# Side-chain swaps in a nanobody against Listeria UDP-N-acetylglucosamine kinase

The target is UDP-N-acetylglucosamine kinase from Listeria.

Target sequence: MIQLDTKSRFSSNGVYTTTRRQLHEDIARHFLSGAQSQGMIAIILGGGSGAGKTSVATDIIGTKGFVVVDSDAIKEHIPEYSKFMQQHISTASDLVHEESTDIAKNLLHTAIQSRLSLIYDGTFANHNKYKRLISQLKQKQYTIQLIIIDVDISVAKRRVKARFAENQRYVPEEVVQKTNSAVAKNFIALKDSVDEYLILDNSLNGTSPTIIARKDKGCPPIVFNDYAYHFFLKKGRQF

Starting nanobody, numbered sequentially along its chain: DVQLQASGGGSVQAGGSLRLSCVASQNIYRFPFMGWYRQVPGSQRERVALIMLNYKSYAGSVEGRFTISRDNAKNSIYLQMNNLKPEDSAVYYCRALYGQDYWGQGTQVTVSS

Backbone model:
């Protein structure tokens, strides 16, 4: 039997119940706490499933002082998600996805209007979403930094399979490949719209990422690994 | 095979200044992330400052007093520490991420009342 997703359960005609809106406000308050209003830096993460994007954000960059906009982290605060996971429902993530996305949109809007430094922890795969995000950030005069974590697709597929065994989050292999290609395509399309970017190779397990290319504000880009840069761009040009 | 050499520590009275240096054995453009950390015995290392691209971030306890900077020609990063407090006493380590974590050996900073 297909369980109704939480957006369908708790909203009508696009409006969440009063009690559910209070939950959304409580979740947003959690992610806004400790954020600082200085610097106006927006870090946009890019990378598909299996790239290791989260470990770069948490273990290397650190999140203190940032509003972290991460719809997957928001799912952990939706009460039904824990229940679905305890029941071993393989679609648990899908059942809360639309609601987590709505919460993430409101959180992002609040962060930008309050001129808070932020980390946008998505994939960078959706062209229209990220074009709009960059436009909003530019209008508010954020410094925009794009950090792409690239990975060999076979490595990404193995990591996704291992993660499913650990935490029951299923991602089909064709989605892993398609998302990795879409990230590269969007980089080609949007790289000149950001102030700075960094492309990292995170294909080796147990090691820190290595640099493929960087662009500092006001400087031409520098390619450190022509081979890896070519393969990254090729992903974006394949149909 | 990346070596980081941290230096510039010492003893200073409260309100004083110190400048830490970290020299890398390779071109620091190759390090996507570099920073300064500090550790008091019995505690975990804490991040003091990070430099990534032209982004600089600081722990709240040092913001406004410390400045991280990068000199690519000298393969170095620096930590200018002003208005030092006894709470800043620690061993300071530089860190670089490139293929793995690289840490300098540390330099002691001691701030007396």

Every structure and binding outcome described here is computed, not measured.

## 1. Pro32Val

Pro32Val scores far below the starting design, the initial baseline. In CDR1, Pro32 rests against the target's Leu198 and Leu200. Valine is also nonpolar, yet yields no reliable model of the complex, so lost contacts cannot be traced.

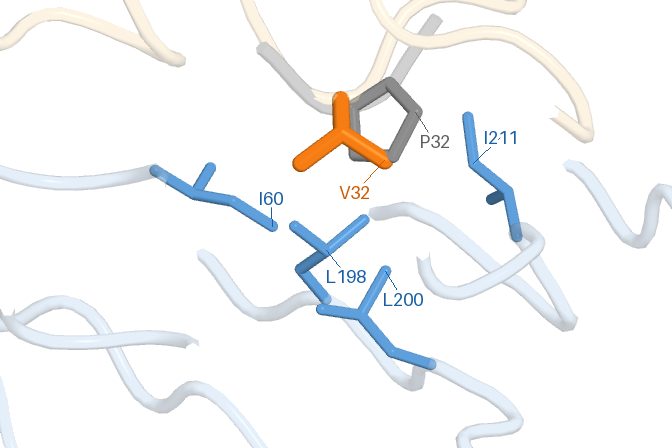
Pro32Val near target Ile60, Leu198, Leu200 and Ile211, with the old side chain gray, the new orange and target residues blue. Each close-up shows one of several predicted models, with close polar atoms joined by dashes; the text counts only contacts that most of the models share.

## 2. Arg30Asp and Tyr55Gln

Together, Arg30Asp and Tyr55Gln make a much poorer predicted binder. Arg30 lies against target Phe224, and Tyr55, in CDR2, covers target Ile41 and Phe66. Both replacements offer these nonpolar partners less surface, a possible reason why the placement becomes uncertain.

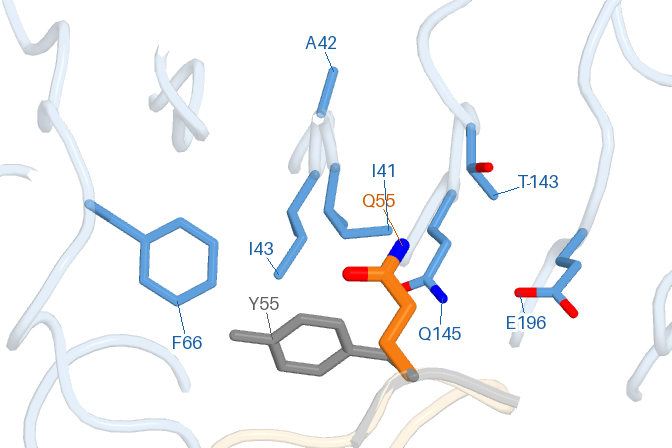
Tyr55Gln, overlaid on the earlier design's pose, near target Ile41, Phe66 and Gln145.

## 3. Phe33Leu, Arg95Ile and Asp101Gly

Predicted affinity is far lower with Phe33Leu, Arg95Ile and Asp101Gly, and no dependable pose emerges. Phe33 meets target Ile60, Ile61 and Leu200, a patch leucine may fill less well. Arg95 and Asp101 lack stable target contacts, but could support their own loop, CDR3.

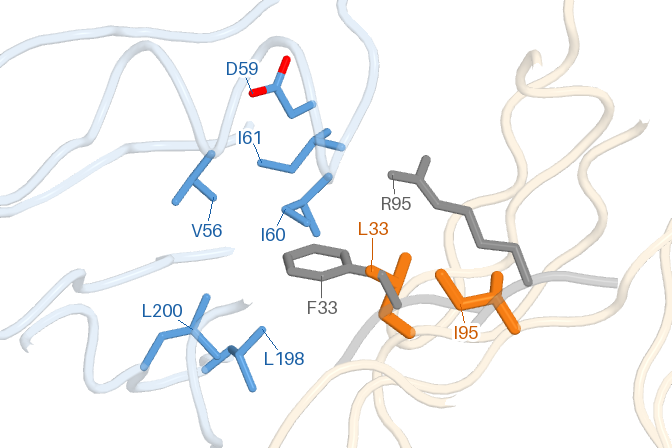
Phe33Leu and Arg95Ile with target Asp59, Ile60, Ile61 and Leu200.

## 4. Leu53Ile, Arg95Lys and Leu97Phe

The combination of Leu53Ile, Arg95Lys and Leu97Phe scores below the baseline. Ile53 retains leucine's contacts with target Gln145, Glu196 and Leu198 but loses Tyr197 and Arg214, perhaps because it branches nearer the backbone. Phe97 keeps target Ile60 and Ser208, while Lys95 still has no steady partner. Elsewhere, binder Asp101 gains a hydrogen bond to target Ser208, and binder Tyr98 leaves target Thr210.

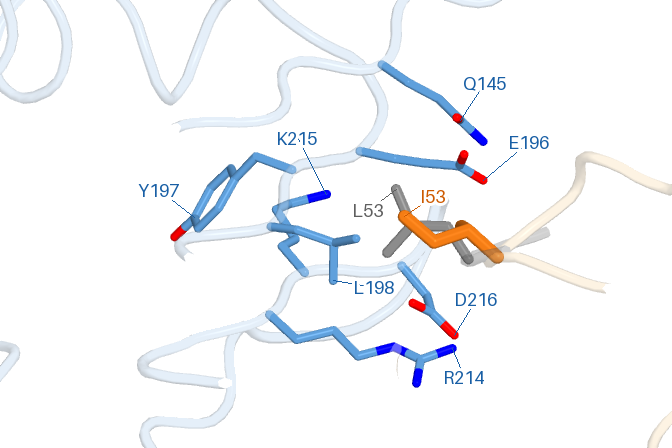
Leu53Ile among target Gln145, Glu196, Tyr197, Leu198 and Arg214.

## 5. Asn54Tyr

Asn54Tyr is predicted to be strongly deleterious. Asn54, in CDR2, touches and hydrogen-bonds to target Glu196. The tyrosine variant cannot be placed with confidence, suggesting that a bulky ring fits badly where a short polar group serves.

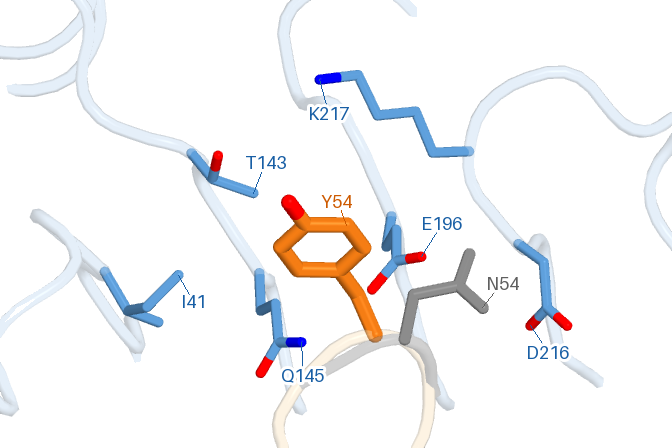
Asn54Tyr beside target Gln145, Glu196 and Asp216.

## 6. Tyr98Phe

Tyr98Phe is expected to hurt binding. Without its hydroxyl, this CDR3 ring shifts from target Thr210 to Ile211. Binder Leu53 also loses target Tyr197 and Leu198, and the salt bridge from framework Arg70 to target Asp216 disappears, so the small change may unsettle the wider interface.

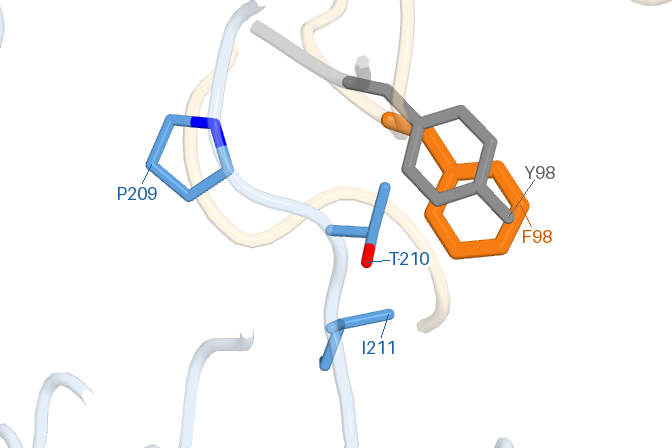
Tyr98Phe beside target Pro209, Thr210 and Ile211.

## 7. Tyr29Trp, Phe33Gly and Tyr55Trp

With Tyr29Trp, Phe33Gly and Tyr55Trp, the nanobody scores far below the baseline and has no convincing pose. Tyr29, in CDR1, touches target Ile222 and Phe224 and forms a backbone hydrogen bond to Arg214. Tryptophan could crowd either tyrosine site, while glycine removes Phe33's hydrophobic contribution altogether.

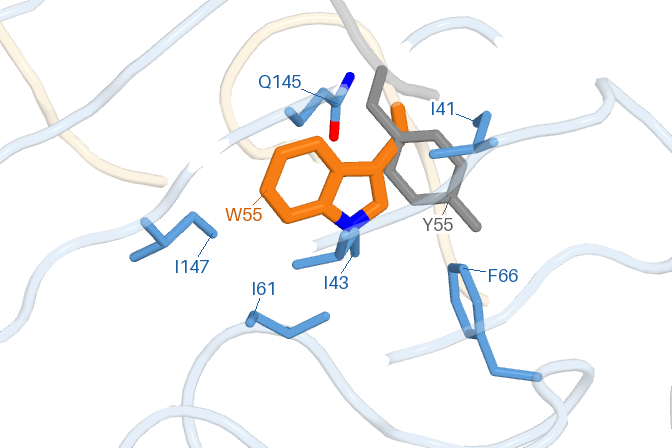
Tyr55Trp near target Ile41, Ile43, Ile61 and Phe66.

## 8. Phe33Asp

Phe33Asp alone gives a far poorer predicted binder, with no trustworthy complex. It replaces the ring facing target Ile60, Ile61 and Leu200 with a short, charged side chain. Lost packing and the cost of burying a carboxylate probably both contribute.

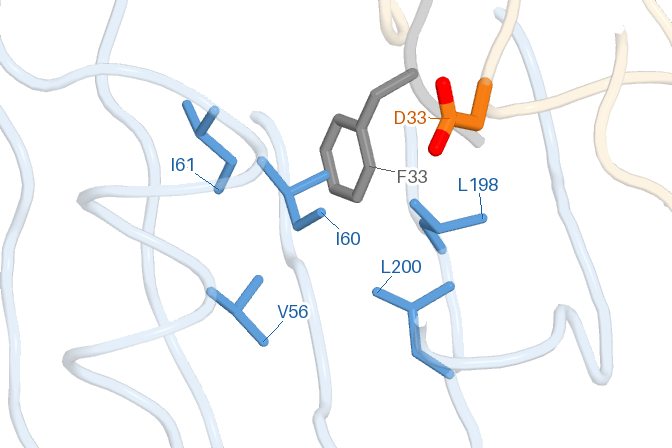
Phe33Asp near target Ile60, Ile61 and Leu200.

## 9. Arg30Glu, Leu53Ser and Gly99Gln

Arg30Glu, Leu53Ser and Gly99Gln are jointly expected to hurt severely, and the pose is unresolved. Glutamate reverses the charge beside target Phe224, and serine gives up most of Leu53's packing surface. Gly99 pairs its backbone with target Ser208 and Pro209, an approach that a side chain might obstruct.

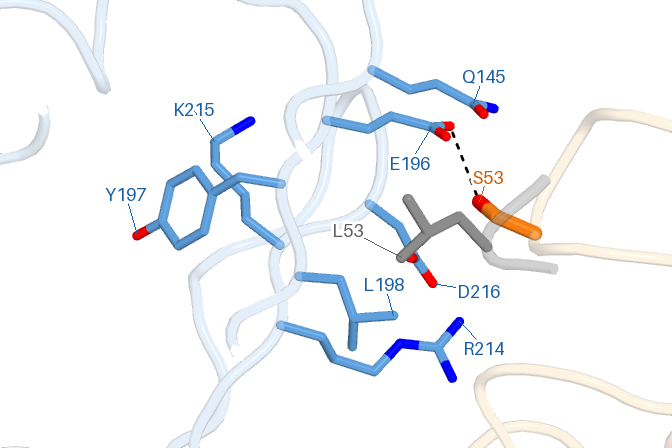
Leu53Ser among target Gln145, Glu196, Tyr197, Leu198 and Arg214.

## 10. Tyr29Trp, Tyr55His and Gln100Pro

This candidate, carrying Tyr29Trp, Tyr55His and Gln100Pro, scores far below the baseline. Tryptophan adds bulk near target Ile222, and histidine brings a more polar ring to target Phe66. Gln100 only grazes target Ser208, but proline could distort CDR3. Without a credible pose, these remain conjectures.

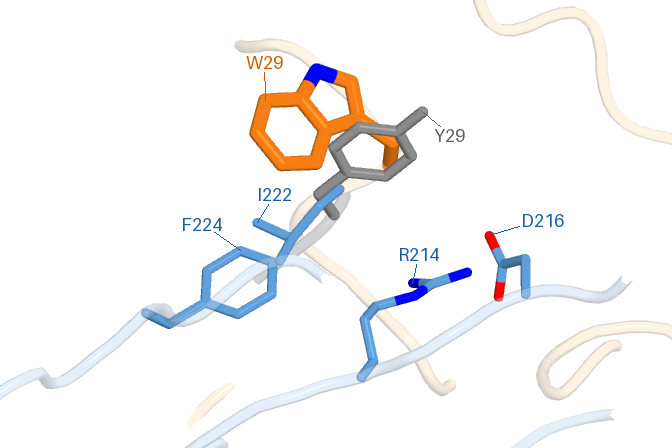
Tyr29Trp near target Arg214, Ile222 and Phe224.

## 11. Asn54Tyr and Tyr98Leu

Pairing Asn54Tyr with Tyr98Leu leaves predicted affinity far lower and the docking uncertain. Tyrosine opposite target Glu196 was already damaging alone, so little can be learned about leucine replacing the ring at target Thr210.

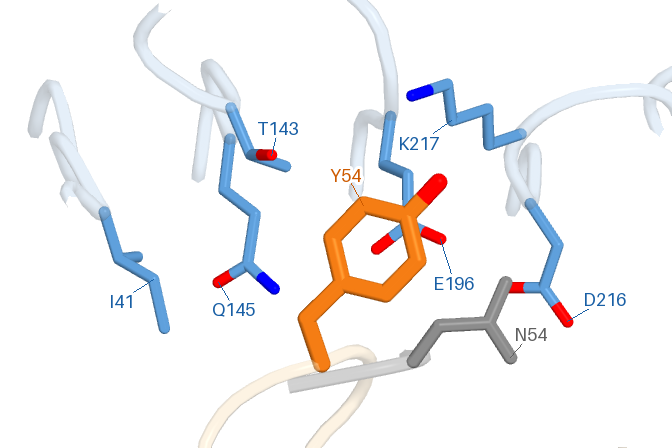
Asn54Tyr with target Gln145, Glu196 and Asp216.

## 12. Tyr29Leu, Pro32Ile and Asn54Ser

Tyr29Leu, Pro32Ile and Asn54Ser produce a much better predicted binder, which becomes the baseline. Leu29 trades target Ile222 and Phe224 for packing against Arg214, keeping its backbone hydrogen bond, and binder Phe31 adds another to the same arginine. Ile32 leaves target Leu198 but spans Leu200, Pro209 and Ile211. Ser54 hydrogen-bonds to target Glu196 through both backbone and side chain.

The new bonds plausibly outweigh the contacts that binder Phe33 loses with target Leu200, and binder Leu53 with target Tyr197 and Arg214. No single swap can be credited: given the result with valine, Ile32 may depend on its longer reach or on the accompanying changes.

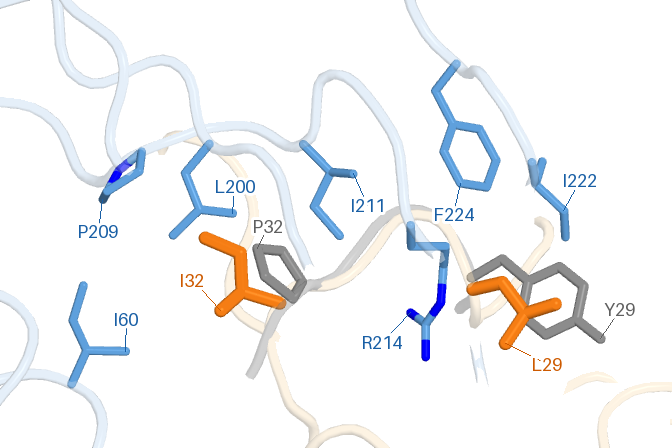
Tyr29Leu and Pro32Ile with target Leu200, Pro209, Ile211 and Arg214.

## 13. Tyr55Leu

Tyr55Leu is predicted to be beneficial and joins the baseline. Leucine keeps target Phe66, though it misses Ile41 in this model. Binder Met52 gains a backbone hydrogen bond to target Gln145, and binder Leu53 picks up target Tyr197 and Asp216. A compact hydrophobic side chain may let CDR2 settle more closely.

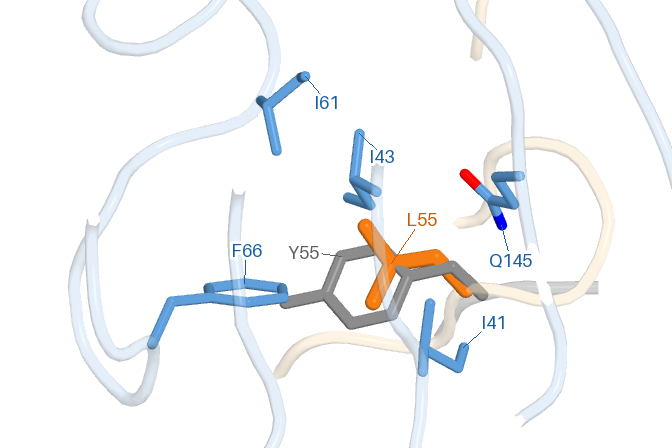
Tyr55Leu near target Ile41, Ile61, Phe66 and Gln145.

## 14. Leu29Phe and Arg30Lys

Predicted affinity is lower with Leu29Phe and Arg30Lys, so neither is kept. Phe29 preserves the packing and backbone bond with target Arg214, and Lys30 still touches target Phe224. These unchanged contacts do not explain the decline.

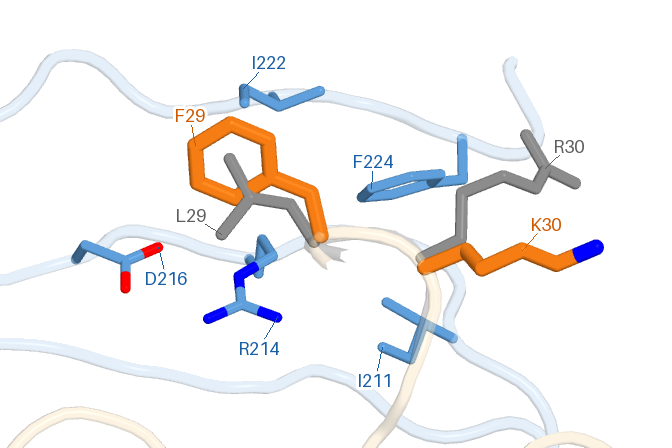
Leu29Phe and Arg30Lys near target Arg214, Ile222 and Phe224.

## 15. Ser57Lys and Tyr98Asn

Ser57Lys with Tyr98Asn scores above the baseline, and both are retained. Ser57, in CDR2, has no lasting target contact, whereas lysine lies against target Phe66 and hydrogen-bonds to the backbone of Ile61, Gly62 and Lys64. Its long chain and terminal amine suit a site combining nonpolar surface with backbone carbonyls. Asn98 exchanges tyrosine's packing on target Thr210 and Ile211 for a hydrogen bond to the Ile211 backbone. Either swap could drive the gain.

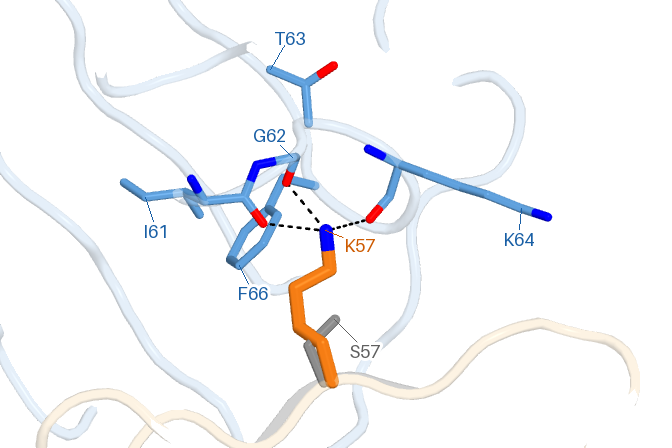
Ser57Lys beside target Ile61, Gly62, Lys64 and Phe66.

## What the predictions favor

The best design carries Tyr29Leu, Pro32Ile, Asn54Ser, Tyr55Leu, Ser57Lys and Tyr98Asn. Its interface is confidently modelled, and its predicted affinity is far higher than at the start.

Final sequence: DVQLQASGGGSVQAGGSLRLSCVASQNILRFIFMGWYRQVPGSQRERVALIMLSLKKYAGSVEGRFTISRDNAKNSIYLQMNNLKPEDSAVYYCRALNGQDYWGQGTQVTVSS

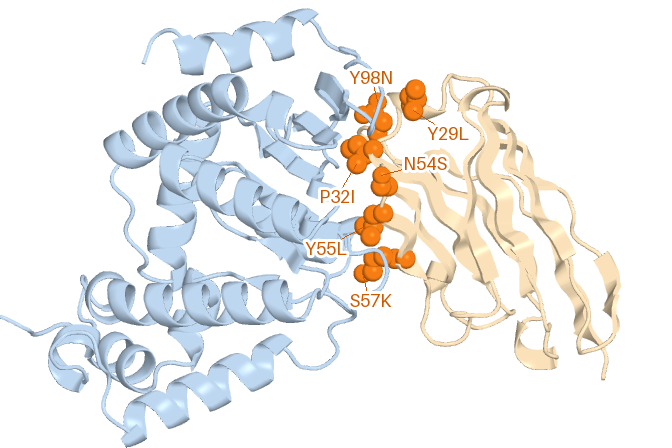
The final complex, with the target pale blue, the binder pale orange and side chains differing from the start as orange spheres.

The predictions favor a hydrophobic center: binder Ile32 against target Leu200, Phe33 against Ile60, Met52 against Ile61, Leu53 against Tyr197 and Leu198, and the compact Leu55 against Phe66.

Around it, they favor hydrogen bonds, often involving backbone. Binder Leu29 and Phe31 engage target Arg214, a small polar residue at 54 meets Glu196, and Arg47 and Lys57 reach the backbone around Ile61. Binder Asn98 and Gly99 hold the target stretch from Ser208 to Ile211, while Arg70 pairs with target Asp216.

The clearest things to avoid in the binder are aspartate at 33, tyrosine at 54 and, at least in the starting context, valine at 32 and phenylalanine at 98. Tryptophan at 29 or 55, acids at 30 and replacements for Leu53 or Gly99 also look unfavorable, though each appears only alongside other swaps.